A phenylalanine sat on a strand at the heart of this site on a PaaI family thioesterase, with aliphatic side chains to one side and a run of arginines to the other. The binder was a 92-residue minibinder.

Target sequence: MSTATSVADNDIPAGFHPLEQGGPYFQALGPVYAKRQPDGTALMGLRIEAKHTNMLGVTHGGMLATLADSALGMNVSMLRQPRQHLVTVSLSVDYLSAAQPGDWLEAHVTVRRQGRQLAFAECLLRVGERVMLRASGVFSVTGRPRHIG

Starting binder sequence: SEVFELGMFVFDIIDAAEDEGVDMEDEEEARKRFYSFAKELKEEEYPDLDEDKVDEAMELFFGEGGEIFSLDLDDIDSYQKILSEVEKLVLN

The two are predicted to dock like this:
Amino acid sequence: MSTATSVADNDIPAGFHPLEQGGPYFQALGPVYAKRQPDGTALMGLRIEAKHTNMLGVTHGGMLATLADSALGMNVSMLRQPRQHLVTVSLSVDYLSAAQPGDWLEAHVTVRRQGRQLAFAECLLRVGERVMLRASGVFSVTGRPRHIG
Amino acid sequence: SEVFELGMFVFDIIDAAEDEGVDMEDEEEARKRFYSFAKELKEEEYPDLDEDKVDEAMELFFGEGGEIFSLDLDDIDSYQKILSEVEKLVLN
């Protein structure tokens, strides 16, 4: 047996599927999961592990910011037609509570504005009903179509 | 955040002006159109936005000699400048 078997994967909430895409920096967070919502947005989720912690044993603030940025960008991109290259112009985060190893962390995104050149979106990172981080992002669209989500 | 909301307000005015074909060569008429859009957007989309900050943004970007008349809206640097100025308005 690989001791890192499907038993551990069985604690993933219903409807979440592994997210195999993204750049190498994003994949280093892995495994990361996504769940499509009826409104066309997607939740992004991950199980917090020891690799995500700082020297105090709590979840690293930089990891939380990376997840928020990734979730924001994914949702902005997947809702555009055609899909376009995005560059983060601004990311603002408020750290509200500490997350711990073992927590199931979810990013909930609202896309506020899909403009010609800029998109505005907000994100809450939650563990259950507790909000760990609030983020807002502004993204520049480059005008070049792309086929990668 | 207030920076985020005010930024969206400003860009909604710009998009409305482009959609309506506002003639930027007629600055007096363009300003009237910008303020008309702003009133509608404030009431309908941004009722909680701070009126003093809205007034400051309108004067800065869309008022007499406002920055919109000298910016190249096909240039991403113009959009980044607008966001930076919005941040300054909110934080000051």
């Amino acid at each position: 047996m690989s001791t890192a078997t499907s038993v551990a994967d069985n604690d993933i909430p219903a409807g979440f599927h592994p997210l195999e895409q993204g750049g190498p920096y994003f994949q280093a967070l892995g495994p990361v999961y996504a769940k499509r919502q009826p409104d066309g947005t997607a939740l992004m989720g991950l199980r917090i592990e020891a690799k995500h912690t700082n020297m105090l044993g709590v979840t690293h603030g930089g990891m939380l910011a990376t997840l928020a940025d990734s979730a924001l960008g994914m949702n902005v991109s997947m809702l555009r037609q055609p899909r376009q290259h995005l560059v983060t112009v601004s990311l603002s985060v408020d750290y509200l509570s500490a997350a711990q190893p073992g927590d199931w962390l979810e990013a909930h995104v609202t896309v506020r504005r899909q403009g010609r050149q800029l998109a505005f979106a907000e994100c809450l990172l939650r563990v259950g009903e507790r909000v760990m981080l609030r983020a807002s992002g502004v993204f520049s669209v480059t005008g070049r179509p792309r086929h990668i989500g | 955040s207030e920076v985020f909301e005010l930024g969206m307000f400003v860009f909604d005015i710009i998009d409305a002006a482009e959609d309506e074909g506002v003639d930027m060569e007629d600055e007096e008429e363009a300003r009237k159109r910008f303020y008309s859009f702003a009133k509608e957007l404030k009431e309908e989309e941004y009722p909680d936005l701070d009126e003093d900050k809205v007034d400051e943004a309108m004067e800065l970007f869309f008022g007499e000699g406002g920055e919109i008349f000298s910016l190249d809206l096909d240039d991403i640097d113009s959009y980044q400048k607008i966001l930076s100025e919005v941040e300054k308005l909110v934080l000051n």

All structures and outcomes here were computed, and none was confirmed by experiment.

That phenylalanine, the target's F120, initially met F4, M8 and F11 from the binder's first helix and L83 from its fourth. Acidic residues along the first helix paired with the target's R112, R113 and R116. Every edit below was made to the binder, on the best design so far.

Under M8->K and I76->Y, the predicted interface became far weaker. M8 had rested against the target's R112, R113 and F120, and I76 against its S140, but the new complex could not be modelled reliably. Lysine among arginines may have been repelled, or tyrosine may have been too bulky.

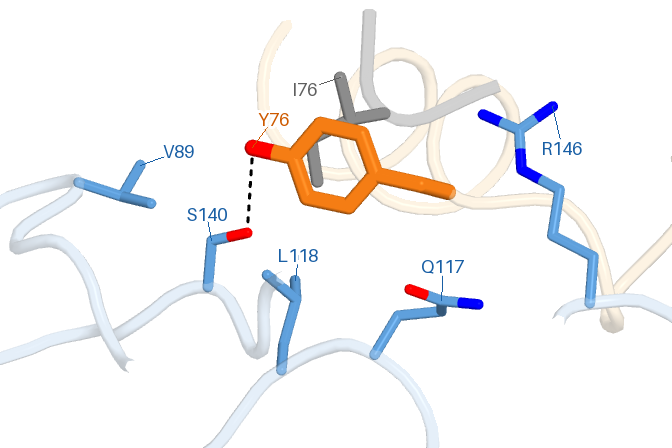
I76->Y, with the old side chain in gray, the new one in orange, and target residues including V89, L118 and S140 in blue. Only one of the repeated predictions is pictured each time, with dashes for its possible hydrogen bonds; some don't hold up in repeat predictions, and the text doesn't count them.

The predicted outcome of E5->Q with D15->N was a less stable complex. E5 and D15 had formed salt bridges with the target's R112 and R113, and no dependable placement emerged without them. Amides keep the shape of these acids but lack their charge, which plausibly mattered at one position or both.

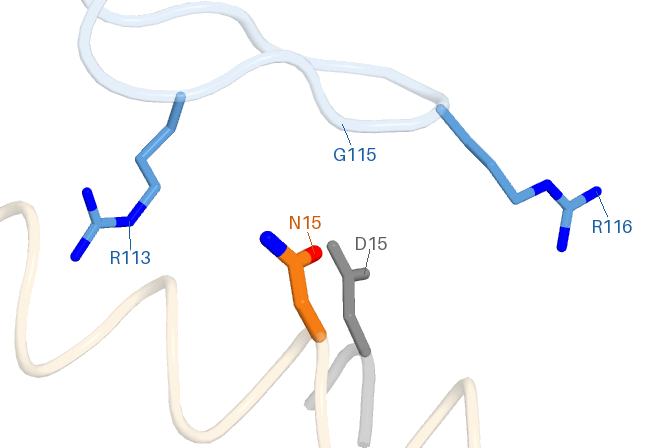
D15->N beside the target's R113, G115 and R116.

Against the target, the design with F11->L and L83->F was predicted to perform far worse than the best design so far. F11 had lain against the target's L118 and F120, and L83 against F120 and V138. The new arrangement was too uncertain to read, so neither edit could be singled out.

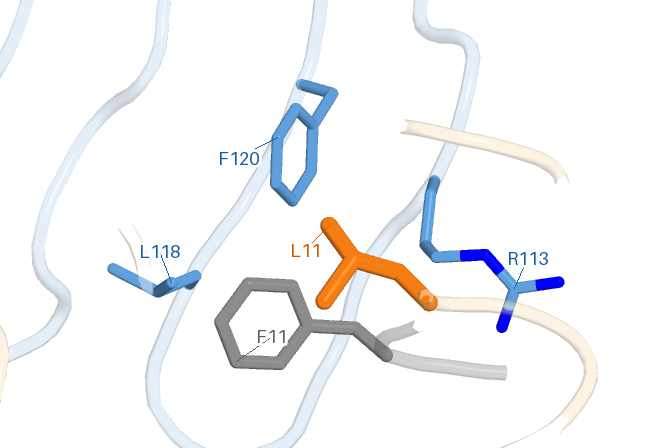
F11->L beside the target's R113, L118 and F120.

For F4->L with E18->Q, the computed verdict was roughly neutral for binding. Leucine kept the target's F120, E122 and S136 but lost R112 and A121, while glutamine stayed against R116 without the salt bridge. These losses seemed tolerable, but the starting design was retained.

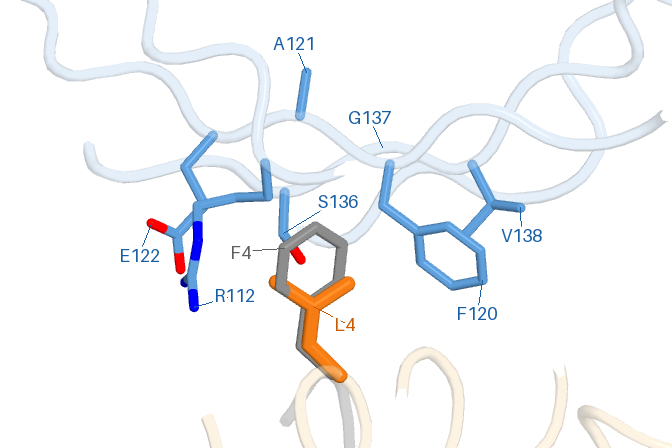
F4->L among the target's R112, F120, A121, E122 and S136.

Under S1->T, the predicted interface was neither stronger nor weaker. The terminal serine had no lasting contact, and threonine only grazed the target's E122, probably too little to matter. The edit was not kept.

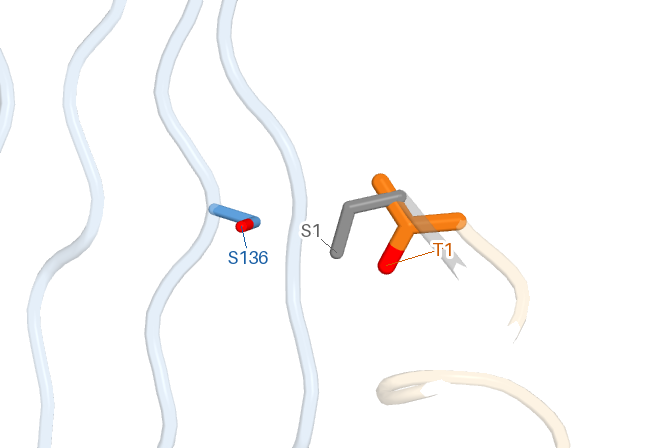
S1->T near the target's S136.

The predicted outcome of F11->A was a more stable complex, and this became the best design so far. Alanine gave up the target's L118 but kept F120 and the backbone hydrogen bond to R113. Lost contact does not explain a gain, though the ring may have fitted awkwardly among its neighbours.

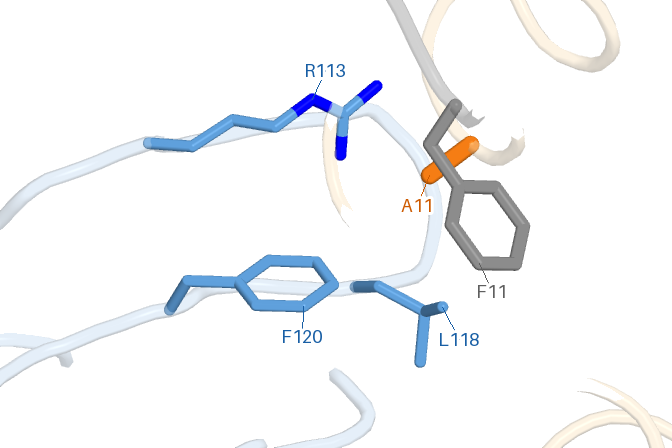
F11->A beside the target's R113, L118 and F120.

The design with A11->D and E87->R performed better in the prediction, and both edits were carried forward. D11 formed a salt bridge with the target's R113 in place of the backbone hydrogen bond, and touched L118 as well as F120. Binder position 87, previously without steady contact, now hydrogen-bonded to the target's S90. Either gain might have offset the contacts lost by the binder's I76 and L83.

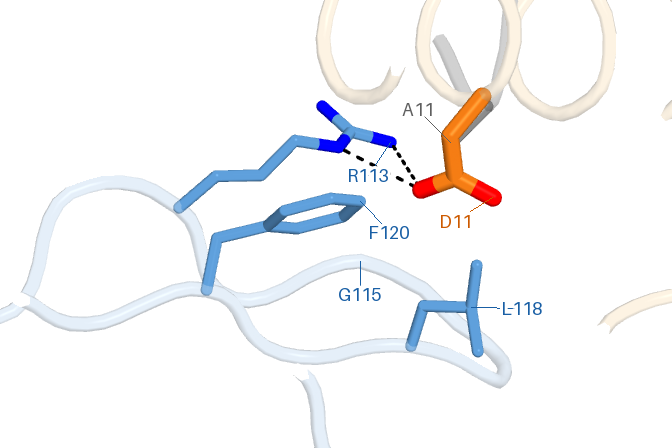
A11->D beside the target's R113, L118 and F120.

For S1->A with M8->I, the computed verdict was strongly destabilizing for binding. Position 1 lost only a faint touch on the target's E122, and I8 met the same R112, R113 and F120 as methionine had, so the contacts offered little explanation. Branched isoleucine may have fitted less well than flexible methionine, but that edit was not tested alone.

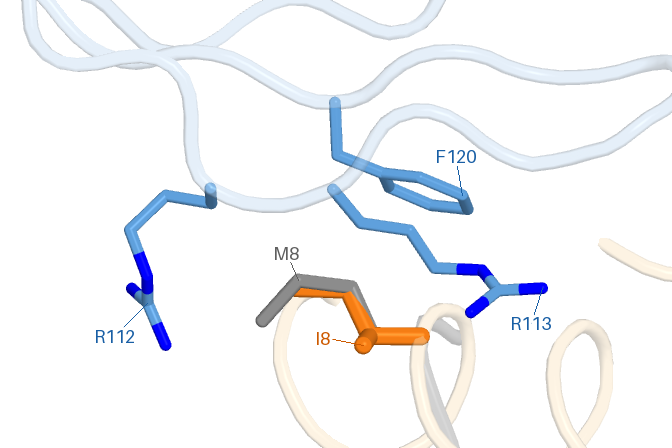
M8->I against the target's R112, R113 and F120.

Under L73->V, the predicted interface became weaker. Leucine in this binder loop had no steady partner, whereas valine touched the target's R146 and H147 and made a backbone hydrogen bond with R146. The binder's M24 also reached the target's I148. These added contacts near the end of the target chain did not account for the decline.

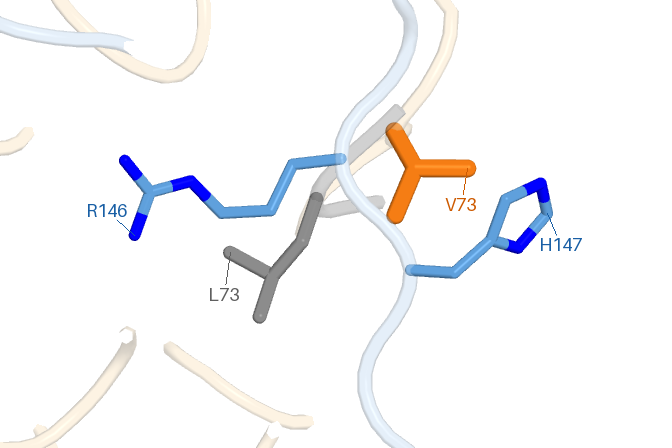
L73->V near the target's R146 and H147.

The predicted outcome of D15->E with E18->D was a destabilized complex. E15 kept the salt bridge to the target's R113 and added contacts around G115 and R116, while the shorter D18 kept its salt bridge to R116 but no longer lay along it. With the charges unchanged, side-chain reach may have mattered.

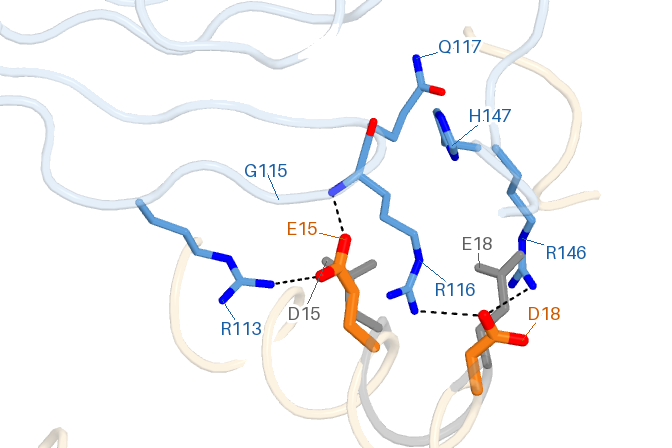
D15->E and E18->D near the target's R113, G115, R116 and Q117.

The D11->W design was predicted to perform far worse than the best design so far. Tryptophan still touched the target's L118 and F120 but could not form aspartate's salt bridge with R113. The binder's D15 also lost its bridge to R113, and I76 left the target's S140, although Y79 gained a hydrogen bond to Q117. The large ring may have disturbed the seating of both helices.

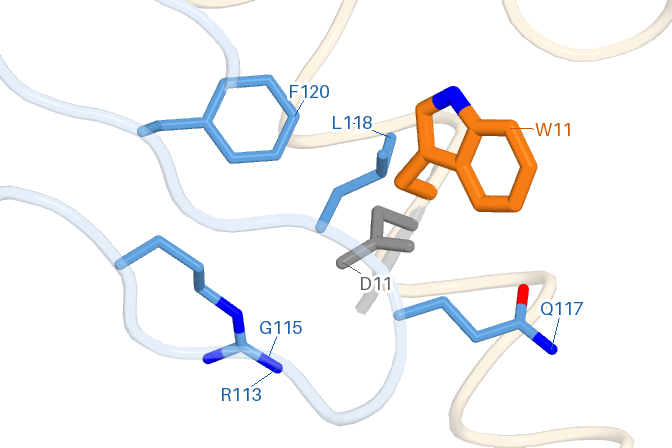
D11->W beside the target's R113, Q117, L118 and F120.

For D11->W with Y79->Q, the computed verdict was stabilizing for binding, and both edits were kept. W11 lay against the target's Q117, L118 and F120, with its backbone hydrogen-bonded to R113. Y79 had leaned on Q117 and L118; glutamine kept L118 and hydrogen-bonded to S140 and T142. The binder's E18 and D74 also gained hydrogen bonds to Q117, and the D74 backbone gained one to T142.

Only Y79->Q separated this design from the previous one, so it made the difference when tryptophan was present. Perhaps two large rings had competed for the space over L118, and glutamine relieved the crowding while supplying polar partners. Y79->Q was never tried alone.

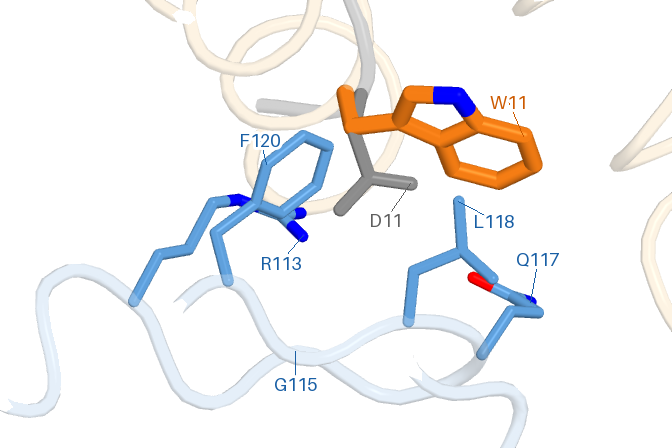
D11->W, from the design also carrying Y79->Q, beside the target's Q117, L118 and F120.

Under D12->E, the predicted interface became stronger, giving a new best design so far. Glutamate preserved the salt bridge to the target's R113 and also lay against that residue, as the binder's D15 now did. The extra methylene probably allowed a closer fit along the arginine.

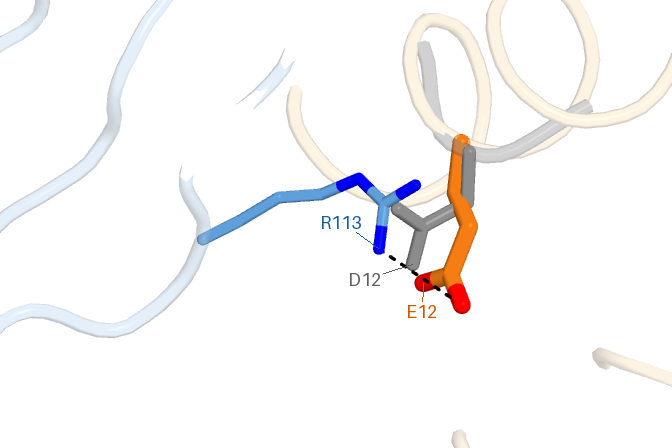
D12->E beside the target's R113.

The predicted outcome of D15->V with I76->S was a much less stable complex. D15 had engaged the target's R113 and the backbone of R116, while I76 had covered V87, V89 and S140. No trustworthy pose was found. Valine could not replace the polar bonds, and serine offered little hydrophobic surface, so either could have been responsible.

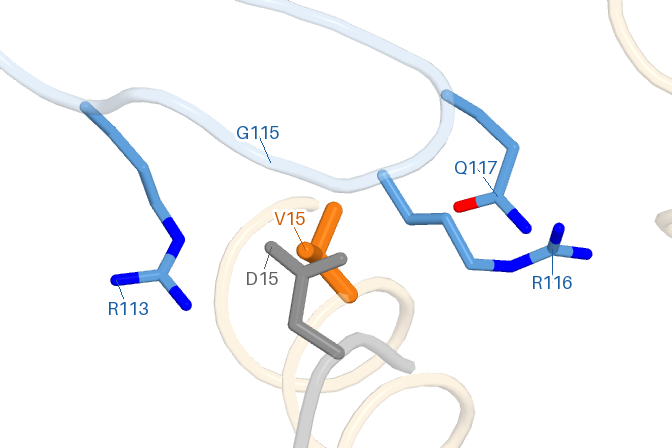
D15->V, laid onto the earlier design's pose, near the target's R113, G115 and R116.

The design with F4->V and Q80->M was predicted to perform far worse than the best design so far. F4 had spread across the target's R112, F120, A121, E122, S136 and V138, whereas valine only brushed F120, E122 and S136. M80 pressed on the target's V89, which glutamine had scarcely reached, and the binder's D15 lost its hydrogen bond to the R116 backbone. Since leucine had been tolerated earlier, valine may have been too short, though M80 could have contributed.

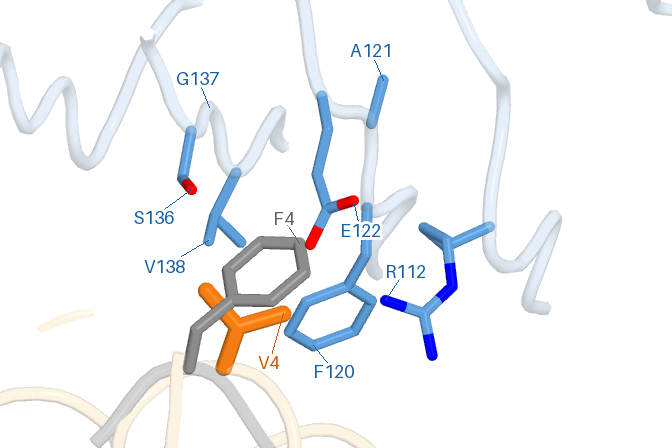
F4->V among the target's R112, F120, E122, S136 and V138.

The best design overall was the one completed by D12->E. It differed from the start by F11->W, D12->E, Y79->Q and E87->R, and was predicted to bind far better, with a confidently modelled interface.

Final binder sequence: SEVFELGMFVWEIIDAAEDEGVDMEDEEEARKRFYSFAKELKEEEYPDLDEDKVDEAMELFFGEGGEIFSLDLDDIDSQQKILSEVRKLVLN

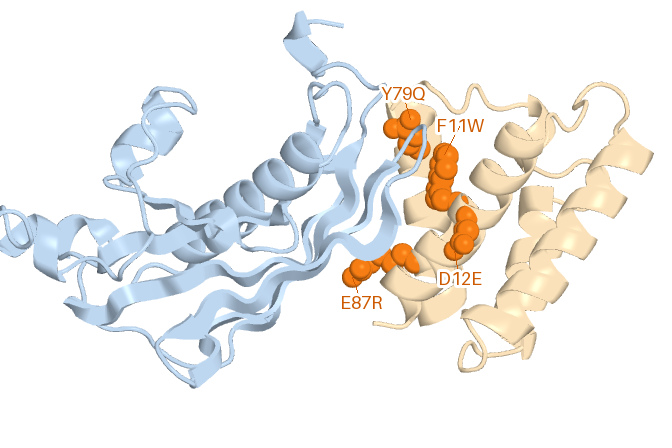
The whole final complex, with the target in pale blue, the binder in pale orange, and side chains that differ from the start as orange spheres.

For this target, the predictions favored hydrophobic cover on the strands and acids facing the arginines. Around the target's F120, that meant a sizeable side chain at binder position 4, phenylalanine or perhaps leucine, and methionine at 8. The binder's I76 and L83 covered the neighbouring valines. E5 paired with the target's R112, E12 and D15 with R113, and E18 with R116, although that last charge appeared dispensable.

Positions 11 and 79 were best chosen together. Alanine or aspartate at 11 worked alongside tyrosine at 79, while tryptophan was favored only with glutamine there, bonding to the target's S140 and T142. The predictions argued against combining W11 with Y79, and against valine at 73. More tentatively, because these edits came in pairs, they disfavored shrinking position 4 to valine, replacing M8, D15 or I76, and treating additional contacts as a sure sign of a better fit.